The target is a clan AA aspartic protease from a Bacteroidales bacterium.

Target sequence: MEVIIPIEIVQLEDEHNLHPIVDAKLNGEPIRLVVDTGASHTCIDRKNVKSLIKKNPEDVTNDVVMGIGSRSMKNTILTIKEISIGDLIINDYPVVALKITHINKALKLLGLHAINGLLGSDILFKYNAIIDYKNRCLTFNI

Starting nanobody, numbered sequentially along the chain: EVQLVESGGGLVQAGGSLRLSCVASGITLSNRALAWYRQPPGNERDWVATIVKTSTVYADSVKGRFTVSRDNAKNTLYLQMNSLEPEDTATYYCWDINEKIWGQGTLVTVSS

Backbone model:
Amino acid sequence: MEVIIPIEIVQLEDEHNLHPIVDAKLNGEPIRLVVDTGASHTCIDRKNVKSLIKKNPEDVTNDVVMGIGSRSMKNTILTIKEISIGDLIINDYPVVALKITHINKALKLLGLHAINGLLGSDILFKYNAIIDYKNRCLTFNI
Amino acid sequence: EVQLVESGGGLVQAGGSLRLSCVASGITLSNRALAWYRQPPGNERDWVATIVKTSTVYADSVKGRFTVSRDNAKNTLYLQMNSLEPEDTATYYCWDINEKIWGQGTLVTVSS
């Protein structure tokens, strides 16, 4: 089964810094994700996570990540009830809460809309993703 | 047996509007990934727009002037072209991303 979603190609800084952006939803809330093959985990902006918890606390389960000497660096892994990317529906999926203020600051300087996270290799590999720069789409094969 | 047939091309003055149609037979267009491409005289085919369901993305050169829509009851993809410029002169093709099928094309000529 093939799921196809349109992508927007955004150029940052120079002609070789091209980023595919896909629209998705977290628990029905619209978000914009950069398709990032260099990200090991799918990450959501900490601000968006806080908004989701406030609106529907039962839709997010917070996992505490602790390590020796890491208490000052709270790297939160959160289980999101539903992530949708077009017709691809992913339930009870762990994501990393990440602060992406610097990325959005750069996008704003270029007159571009903010992003809400990174679609990482975890989802891309799991669902056999194809990034089609020619047709401006992202395809998942499930 | 699967065919895409474009129509609605013609000669139009700069600043004018034109609506292209792409009618499919042998397949149902609903929920398919479709694209419009154009080939200016003596050049390669350039991407114009992609539509998947109701979501669309456009080339920067046509954004704000061109609109893609689909009528599932008529099995037809449309390209509404407004504020046409001479550089929009091209043969316009619809493309089925799923089946990898081109139409025959329809010529649009924009005079200054």
């Amino acid at each position: 089964m093939e799921v196809i979603i349109p992508i927007e190609i955004v150029q940052l800084e120079d002609e070789h810094n091209l980023h595919p952006i896909v629209d998705a939803k977290l628990n029905g809330e619209p978000i914009r994700l950069v398709v990032d093959t260099g990200a090991s985990h799918t990450c959501i902006d900490r601000k968006n996570v806080k908004s989701l918890i406030k609106k529907n606390p039962e839709d997010v389960t917070n996992d505490v990540v602790m390590g020796i000497g890491s208490r000052s660096m709270k790297n939160t892994i959160l289980t999101i009830k539903e992530i949708s990317i077009g017709d691809l529906i992913i339930n009870d999926y762990p994501v990393v809460a990440l602060k992406i203020t610097h990325i959005n600051k750069a996008l704003k300087l270029l007159g571009l809309h903010a992003i809400n996270g990174l679609l990482g290799s975890d989802i891309l590999f799991k669902y056999n993703a194809i990034i089609d720069y020619k047709n401006r789409c992202l395809t998942f094969n499930i | 047996e699967v065919q895409l047939v474009e129509s609605g091309g013609g000669l139009v003055q700069a600043g004018g509007s034109l609506r292209l149609s792409c009618v499919a037979s042998g397949i149902t267009l609903s929920n398919r990934a479709l694209a419009w491409y154009r080939q200016p005289p003596g050049n390669e085919r350039d991407w114009v727009a992609t539509i998947v369901k109701t979501s669309t993305v456009y080339a920067d050169s046509v954004k704000g002037r061109f609109t893609v829509s689909r009528d599932n009851a008529k099995n037809t993809l449309y390209l509404q072209m407004n504020s046409l410029e001479p550089e929009d002169t091209a043969t316009y093709y619809c493309w089925d991303i799923n089946e990898k099928i081109w139409g025959q094309g329809t010529l649009v000529t924009v005079s200054s």

All structures here are predicted, and every verdict on binding comes from scoring their interfaces rather than from measurement.

Problem. The nanobody's Thr50 hydrogen-bonds to the backbone of target Asn135, and its Lys53 forms a salt bridge with target Asp87. What happens with valine in place of Thr50 and arginine in place of Lys53?

Solution. Predicted affinity decreases sharply, and no reliable complex emerges. Arginine keeps the charge, whereas valine lacks a hydroxyl, so the lost hydrogen bond is a plausible cause, though the mutations are not tested separately.

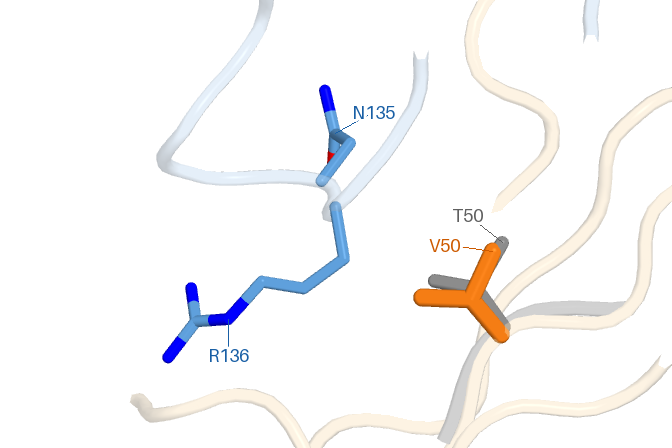
Valine in place of Thr50, overlaid on the earlier pose near target Asn135 and Arg136, with old side chains gray, new ones orange and target residues blue. Only one of the repeated predictions is pictured each time, with dashes for its possible hydrogen bonds; the text counts only contacts that most of the models share.

Problem. The binder's Ser55, in CDR2, rests against target Pro6. How does phenylalanine in place of Ser55 fare?

Solution. Computed binding goes down. Phe55 still meets Pro6 but finds no additional partner, suggesting that this edge of the interface has little use for bulk.

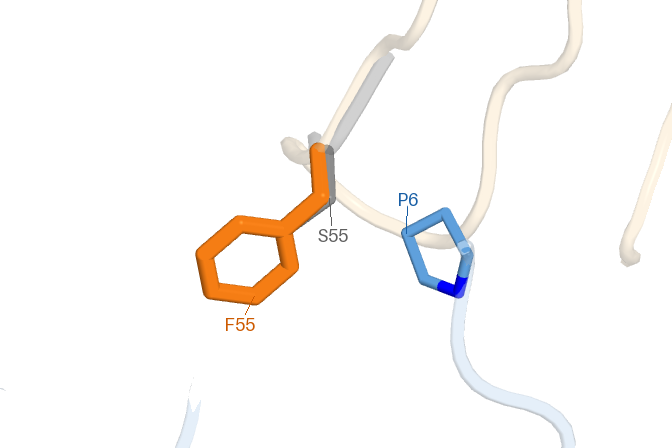
Phenylalanine in place of Ser55, with target Pro6.

Problem. In CDR3, Ile97 lies against target Asn135, and Asn98 hydrogen-bonds to target Glu2. What follows from threonine in place of Ile97 and serine in place of Asn98?

Solution. The pair is predicted to impair binding severely, leaving the pose uncertain. Both side chains shrink and may no longer reach their partners.

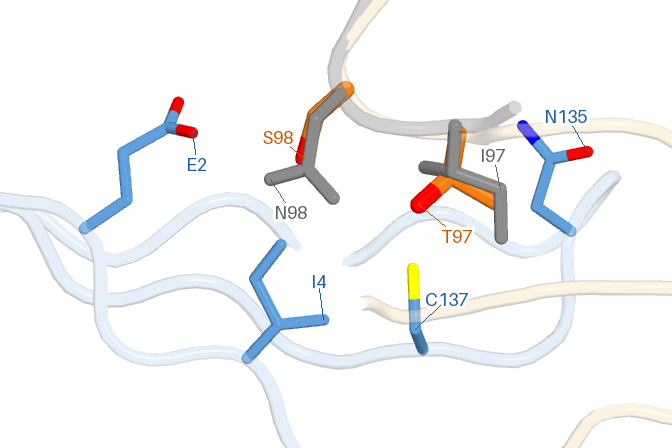
Threonine in place of Ile97 and serine in place of Asn98, with target Glu2, Ile4, Asn135 and Cys137.

Problem. The binder's Val52 touches target Ile4 and Pro6. What does phenylalanine in place of Val52 do?

Solution. This mutant is far inferior by the score and cannot be placed confidently on the target. The ring is probably too large to fit against the strand carrying Ile4 and Pro6.

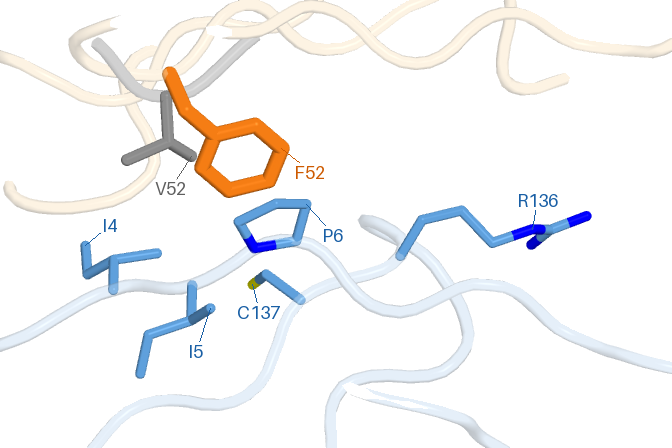
Phenylalanine in place of Val52, with target Ile4, Ile5, Pro6, Arg136 and Cys137.

Problem. Consider isoleucine in place of Leu29, histidine in place of Ile97 and aspartate in place of Glu99. Of the original residues, only Ile97 steadily touches the target, at Asn135. How does the mutant compare?

Solution. Computed binding goes down steeply, with no dependable pose. A polar ring may fit poorly where isoleucine packed, although the other mutations could disturb the binder's loops.

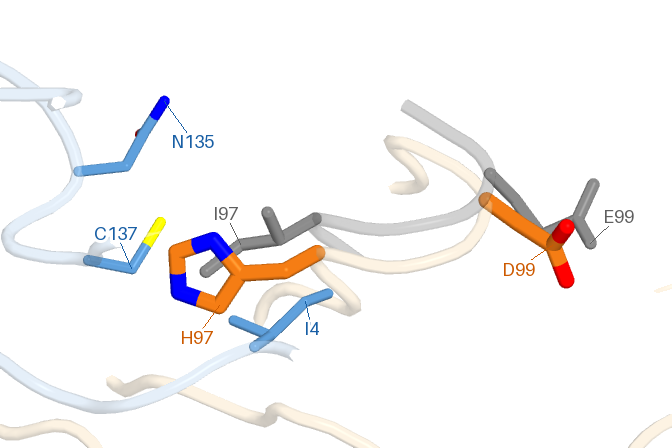
Histidine in place of Ile97 and aspartate in place of Glu99, with target Ile4, Asn135 and Cys137.

Problem. The binder's Val57 also sits against target Pro6. What is the effect of proline in place of Val57?

Solution. It is predicted to weaken binding. Pro57 still touches Pro6, so the contacts offer no explanation. Proline's rigid ring and missing backbone NH may strain CDR2.

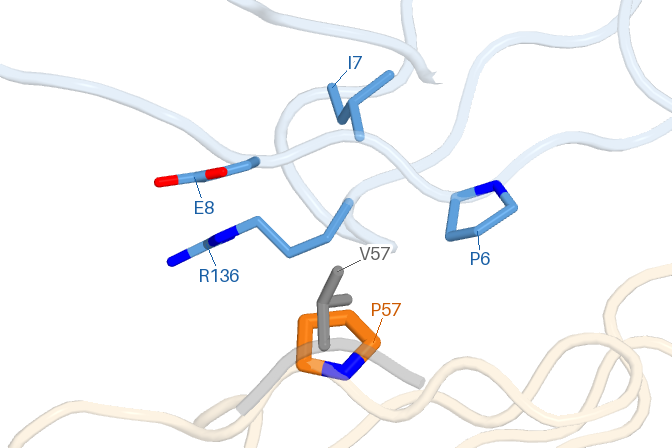
Proline in place of Val57, with target Pro6, Ile7, Glu8 and Arg136.

Problem. A mutant has lysine in place of Ser30, threonine in place of Val52 and alanine in place of Thr56. Val52 touches target Ile4 and Pro6, while the other two have no consistent partner. Which way does predicted affinity move?

Solution. Predicted affinity increases, and this becomes the best design so far, carrying all three mutations forward. Thr52 touches target Ile5 as well as Ile4 and Pro6. The binder's Lys53 now also packs against Asp87, while its Ser55 slips from Pro6. Threonine, similar in shape to valine, may seat the loop more snugly, but Lys30 and Ala56 could help without touching the target.

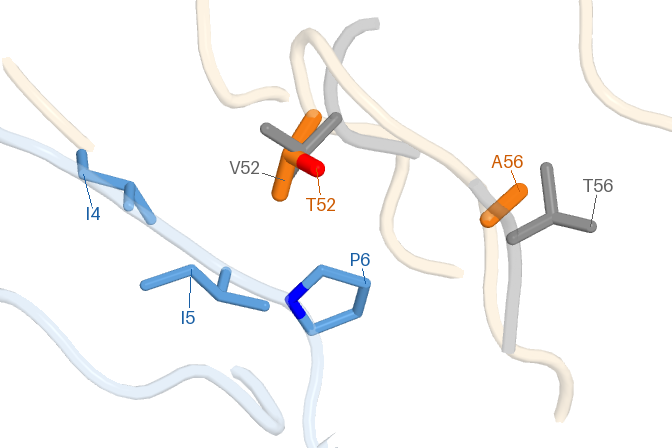
Threonine in place of Val52 and alanine in place of Thr56, with target Ile4, Ile5 and Pro6.

Problem. Ala33, in CDR1, contacts target Ile4. What comes of phenylalanine in place of Ala33?

Solution. The mutation is predicted to weaken binding greatly, and the model settles on no trustworthy arrangement. A gap that accommodates a methyl group probably cannot hold an aromatic ring.

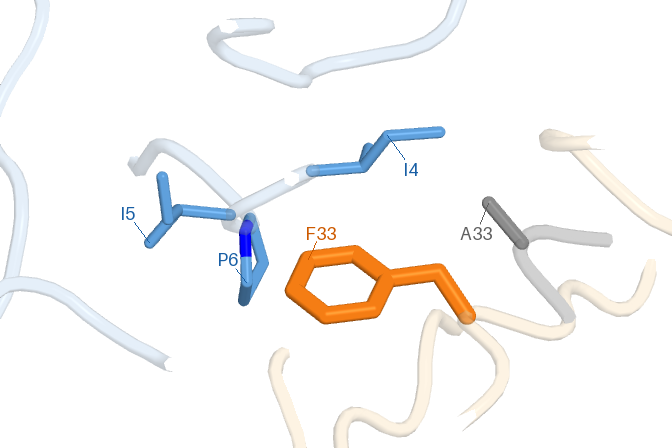
Phenylalanine in place of Ala33, with target Ile4, Ile5 and Pro6.

Problem. The binder's Asn98 hydrogen-bonds to target Glu2. How does glutamine in place of Asn98 compare?

Solution. This mutation is predicted to improve binding and joins the best design so far. Gln98 lies against target Ile4, although the Glu2 bond is absent in this model. Its extra methylene probably supplies the reach to cover that hydrophobic side chain.

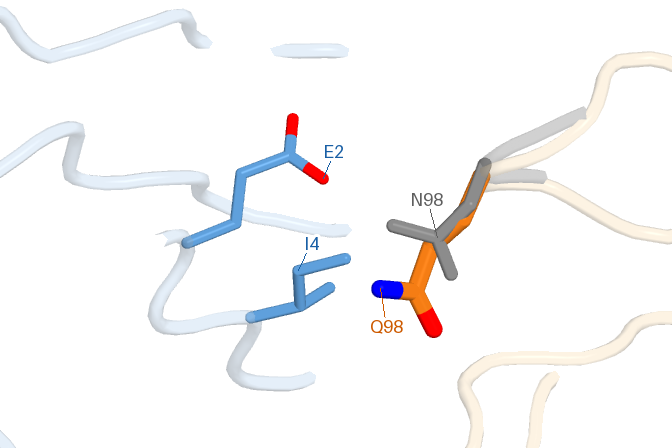
Glutamine in place of Asn98, with target Glu2 and Ile4.

Problem. Ala33 of the binder still faces target Ile4. What about proline in place of Ala33?

Solution. The mutant is inferior by the score. Pro33 keeps the Ile4 contact, so the cost may lie in the constraint proline puts on the backbone.

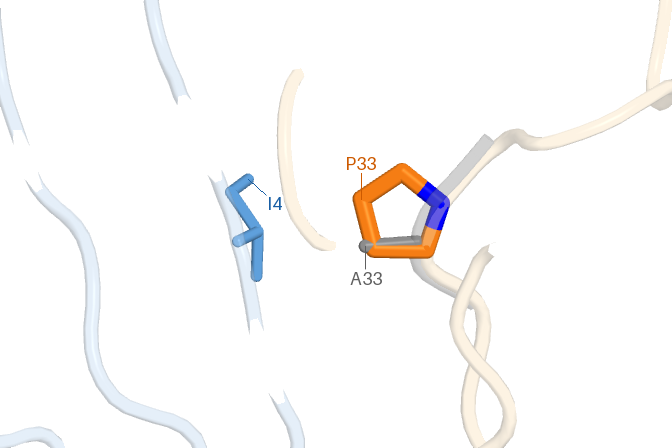
Proline in place of Ala33, with target Ile4.

Problem. At the same contact with target Ile4, what does glycine in place of Ala33 do?

Solution. Computed binding is essentially unchanged, and alanine stays. Gly33 only grazes Ile4, which suggests that leaving room matters more here than the methyl group's packing.

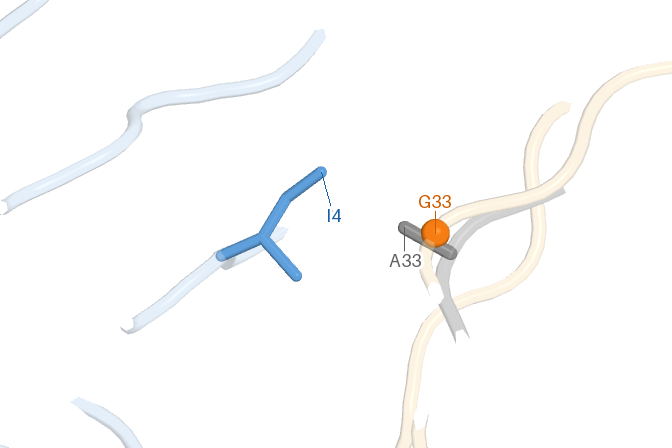
Glycine in place of Ala33, with target Ile4.

Problem. The binder's Lys53 pairs with target Asp87, Ser55 skims Pro6, and Ile97 now touches both Asn135 and Cys137. What happens with glutamate in place of both Lys53 and Ser55, and glutamine in place of Ile97?

Solution. Predicted affinity decreases drastically, and no convincing complex forms. Glu53 would put like charges together where a salt bridge stood, and Gln97 makes a hydrophobic contact polar. Any of the three mutations could contribute.

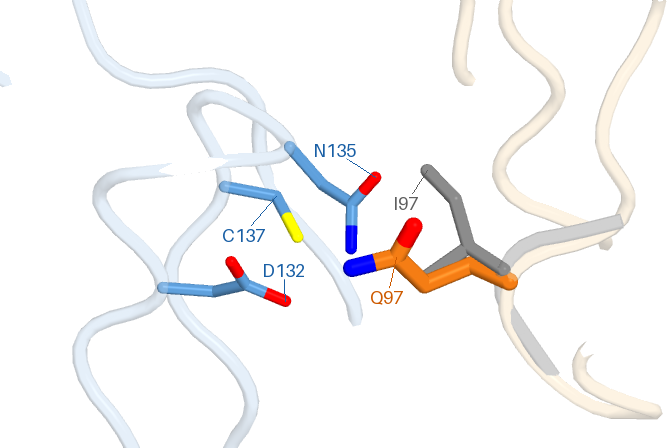
Glutamine in place of Ile97, overlaid on the earlier pose near target Asp132, Asn135 and Cys137.

Problem. The binder's Thr52 spans target Ile4, Ile5 and Pro6, while Ser55 just brushes Pro6. How do leucine in place of Thr52 and tyrosine in place of Ser55 fare?

Solution. Together they are predicted to impair binding heavily, and the binder's placement becomes unreliable. Crowding is likely, since phenylalanine was unfavorable at each position alone.

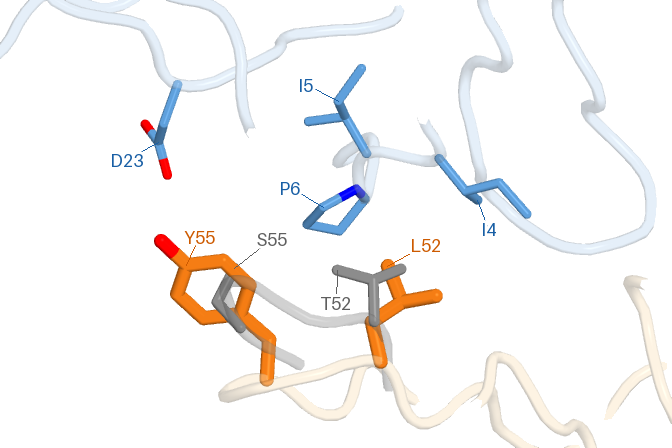
Leucine in place of Thr52 and tyrosine in place of Ser55, with target Ile4, Ile5, Pro6 and Asp23.

Problem. Thr52 covers target Ile4 through Pro6, and Ile97 meets target Asn135 and Cys137. What results from lysine in place of Thr52 and leucine in place of Ile97?

Solution. Computed binding goes down, despite several new contacts. Lys52 hydrogen-bonds to the Ile4 backbone, touches Pro6 and forms a salt bridge with Asp87, while Leu97 adds Ile4 to its partners. The binder's Thr50 and Ser55 pack against Pro6. However, the Ile5 contact disappears and Lys53 stops packing against Asp87. The two lysines may compete, though leucine could also be responsible.

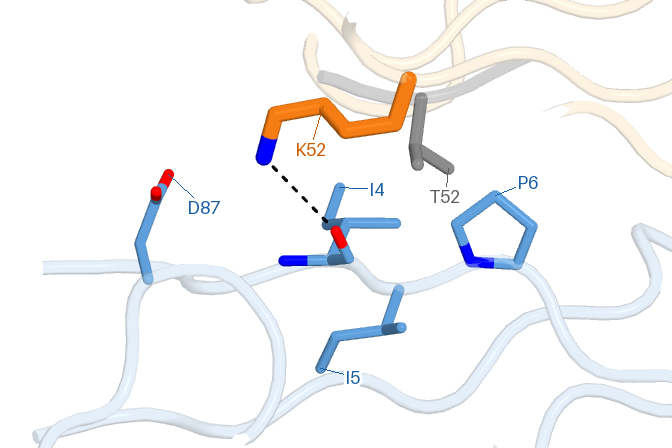
Lysine in place of Thr52, with target Ile4, Ile5, Pro6 and Asp87.

Problem. The binder's Ser55 makes only glancing contact with target Pro6. What does alanine in place of Ser55 do?

Solution. Predicted affinity stays about level, and serine is retained. Ala55 does pack against Pro6, so neither that contact nor the serine hydroxyl seems to matter much.

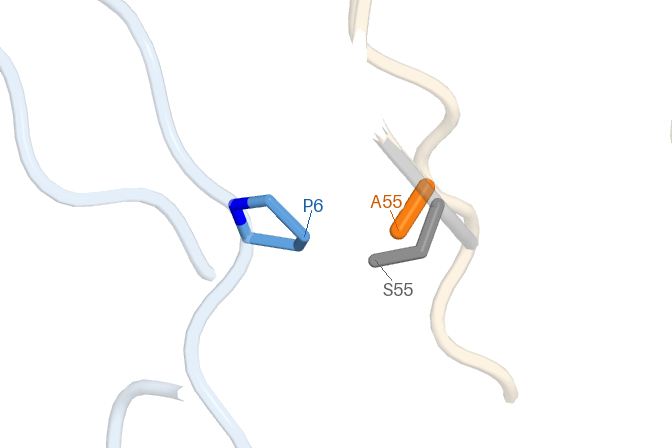
Alanine in place of Ser55, with target Pro6.

Problem. The binder's Arg32 has no lasting contact with the target, and Ser55 hardly reaches Pro6. How does a mutant with lysine in place of Arg32 and glycine in place of Ser55 compare?

Solution. It is superior by the score, and both mutations are kept. The contacts do not reveal why, as Lys32 has no steady partner and Gly55 scarcely touches Pro6. Glycine may ease the CDR2 turn, but its effect cannot be separated from that of lysine.

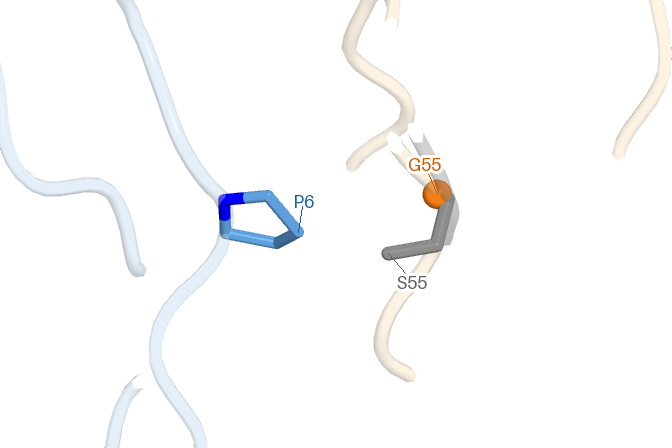
Glycine in place of Ser55, with target Pro6.

That mutant is the best design overall, with a confidently modelled interface and much stronger predicted binding than the start. It carries Lys30, Lys32, Thr52, Gly55, Ala56 and Gln98.

Final sequence: EVQLVESGGGLVQAGGSLRLSCVASGITLKNKALAWYRQPPGNERDWVATITKTGAVYADSVKGRFTVSRDNAKNTLYLQMNSLEPEDTATYYCWDIQEKIWGQGTLVTVSS

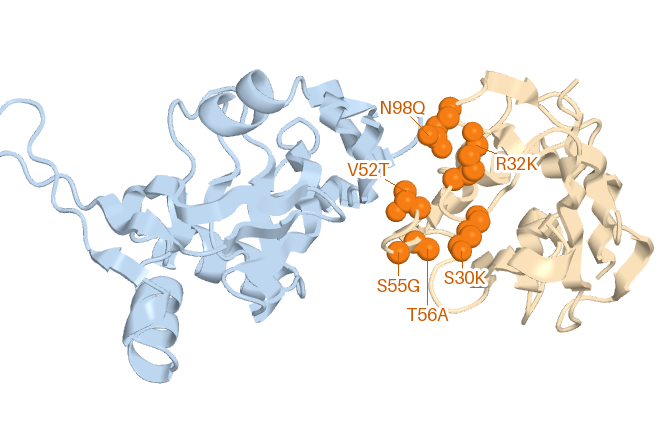
The final complex, with the target pale blue, the binder pale orange and side chains that differ from the start as orange spheres.

The predictions favor compact binder side chains along the target strand from Ile4 to Pro6: alanine or glycine at 33, threonine at 52 and valine at 57, with a small residue at 55. They also favor glutamine at 98, which in the final model both covers Ile4 and hydrogen-bonds to Glu2.

At the target's Lys134–Arg136 stretch, the best models keep hydrogen bonds from the binder's Tyr37, Thr50 and Trp95, with Trp47 against Arg136 and Ile97 against Asn135. The binder's Lys53 supplies a positive charge for target Asp87. Positions 37, 47 and 95 were never varied, and 50, 53 and 97 changed only in combinations, so their individual importance is inferred.

The predictions argue against aromatic rings at binder positions 33, 52 and 55 and proline at 33 or 57. More tentatively, they disfavor longer side chains at 52, a negative charge at 53, polar residues at 97 and loss of the hydroxyl at 50.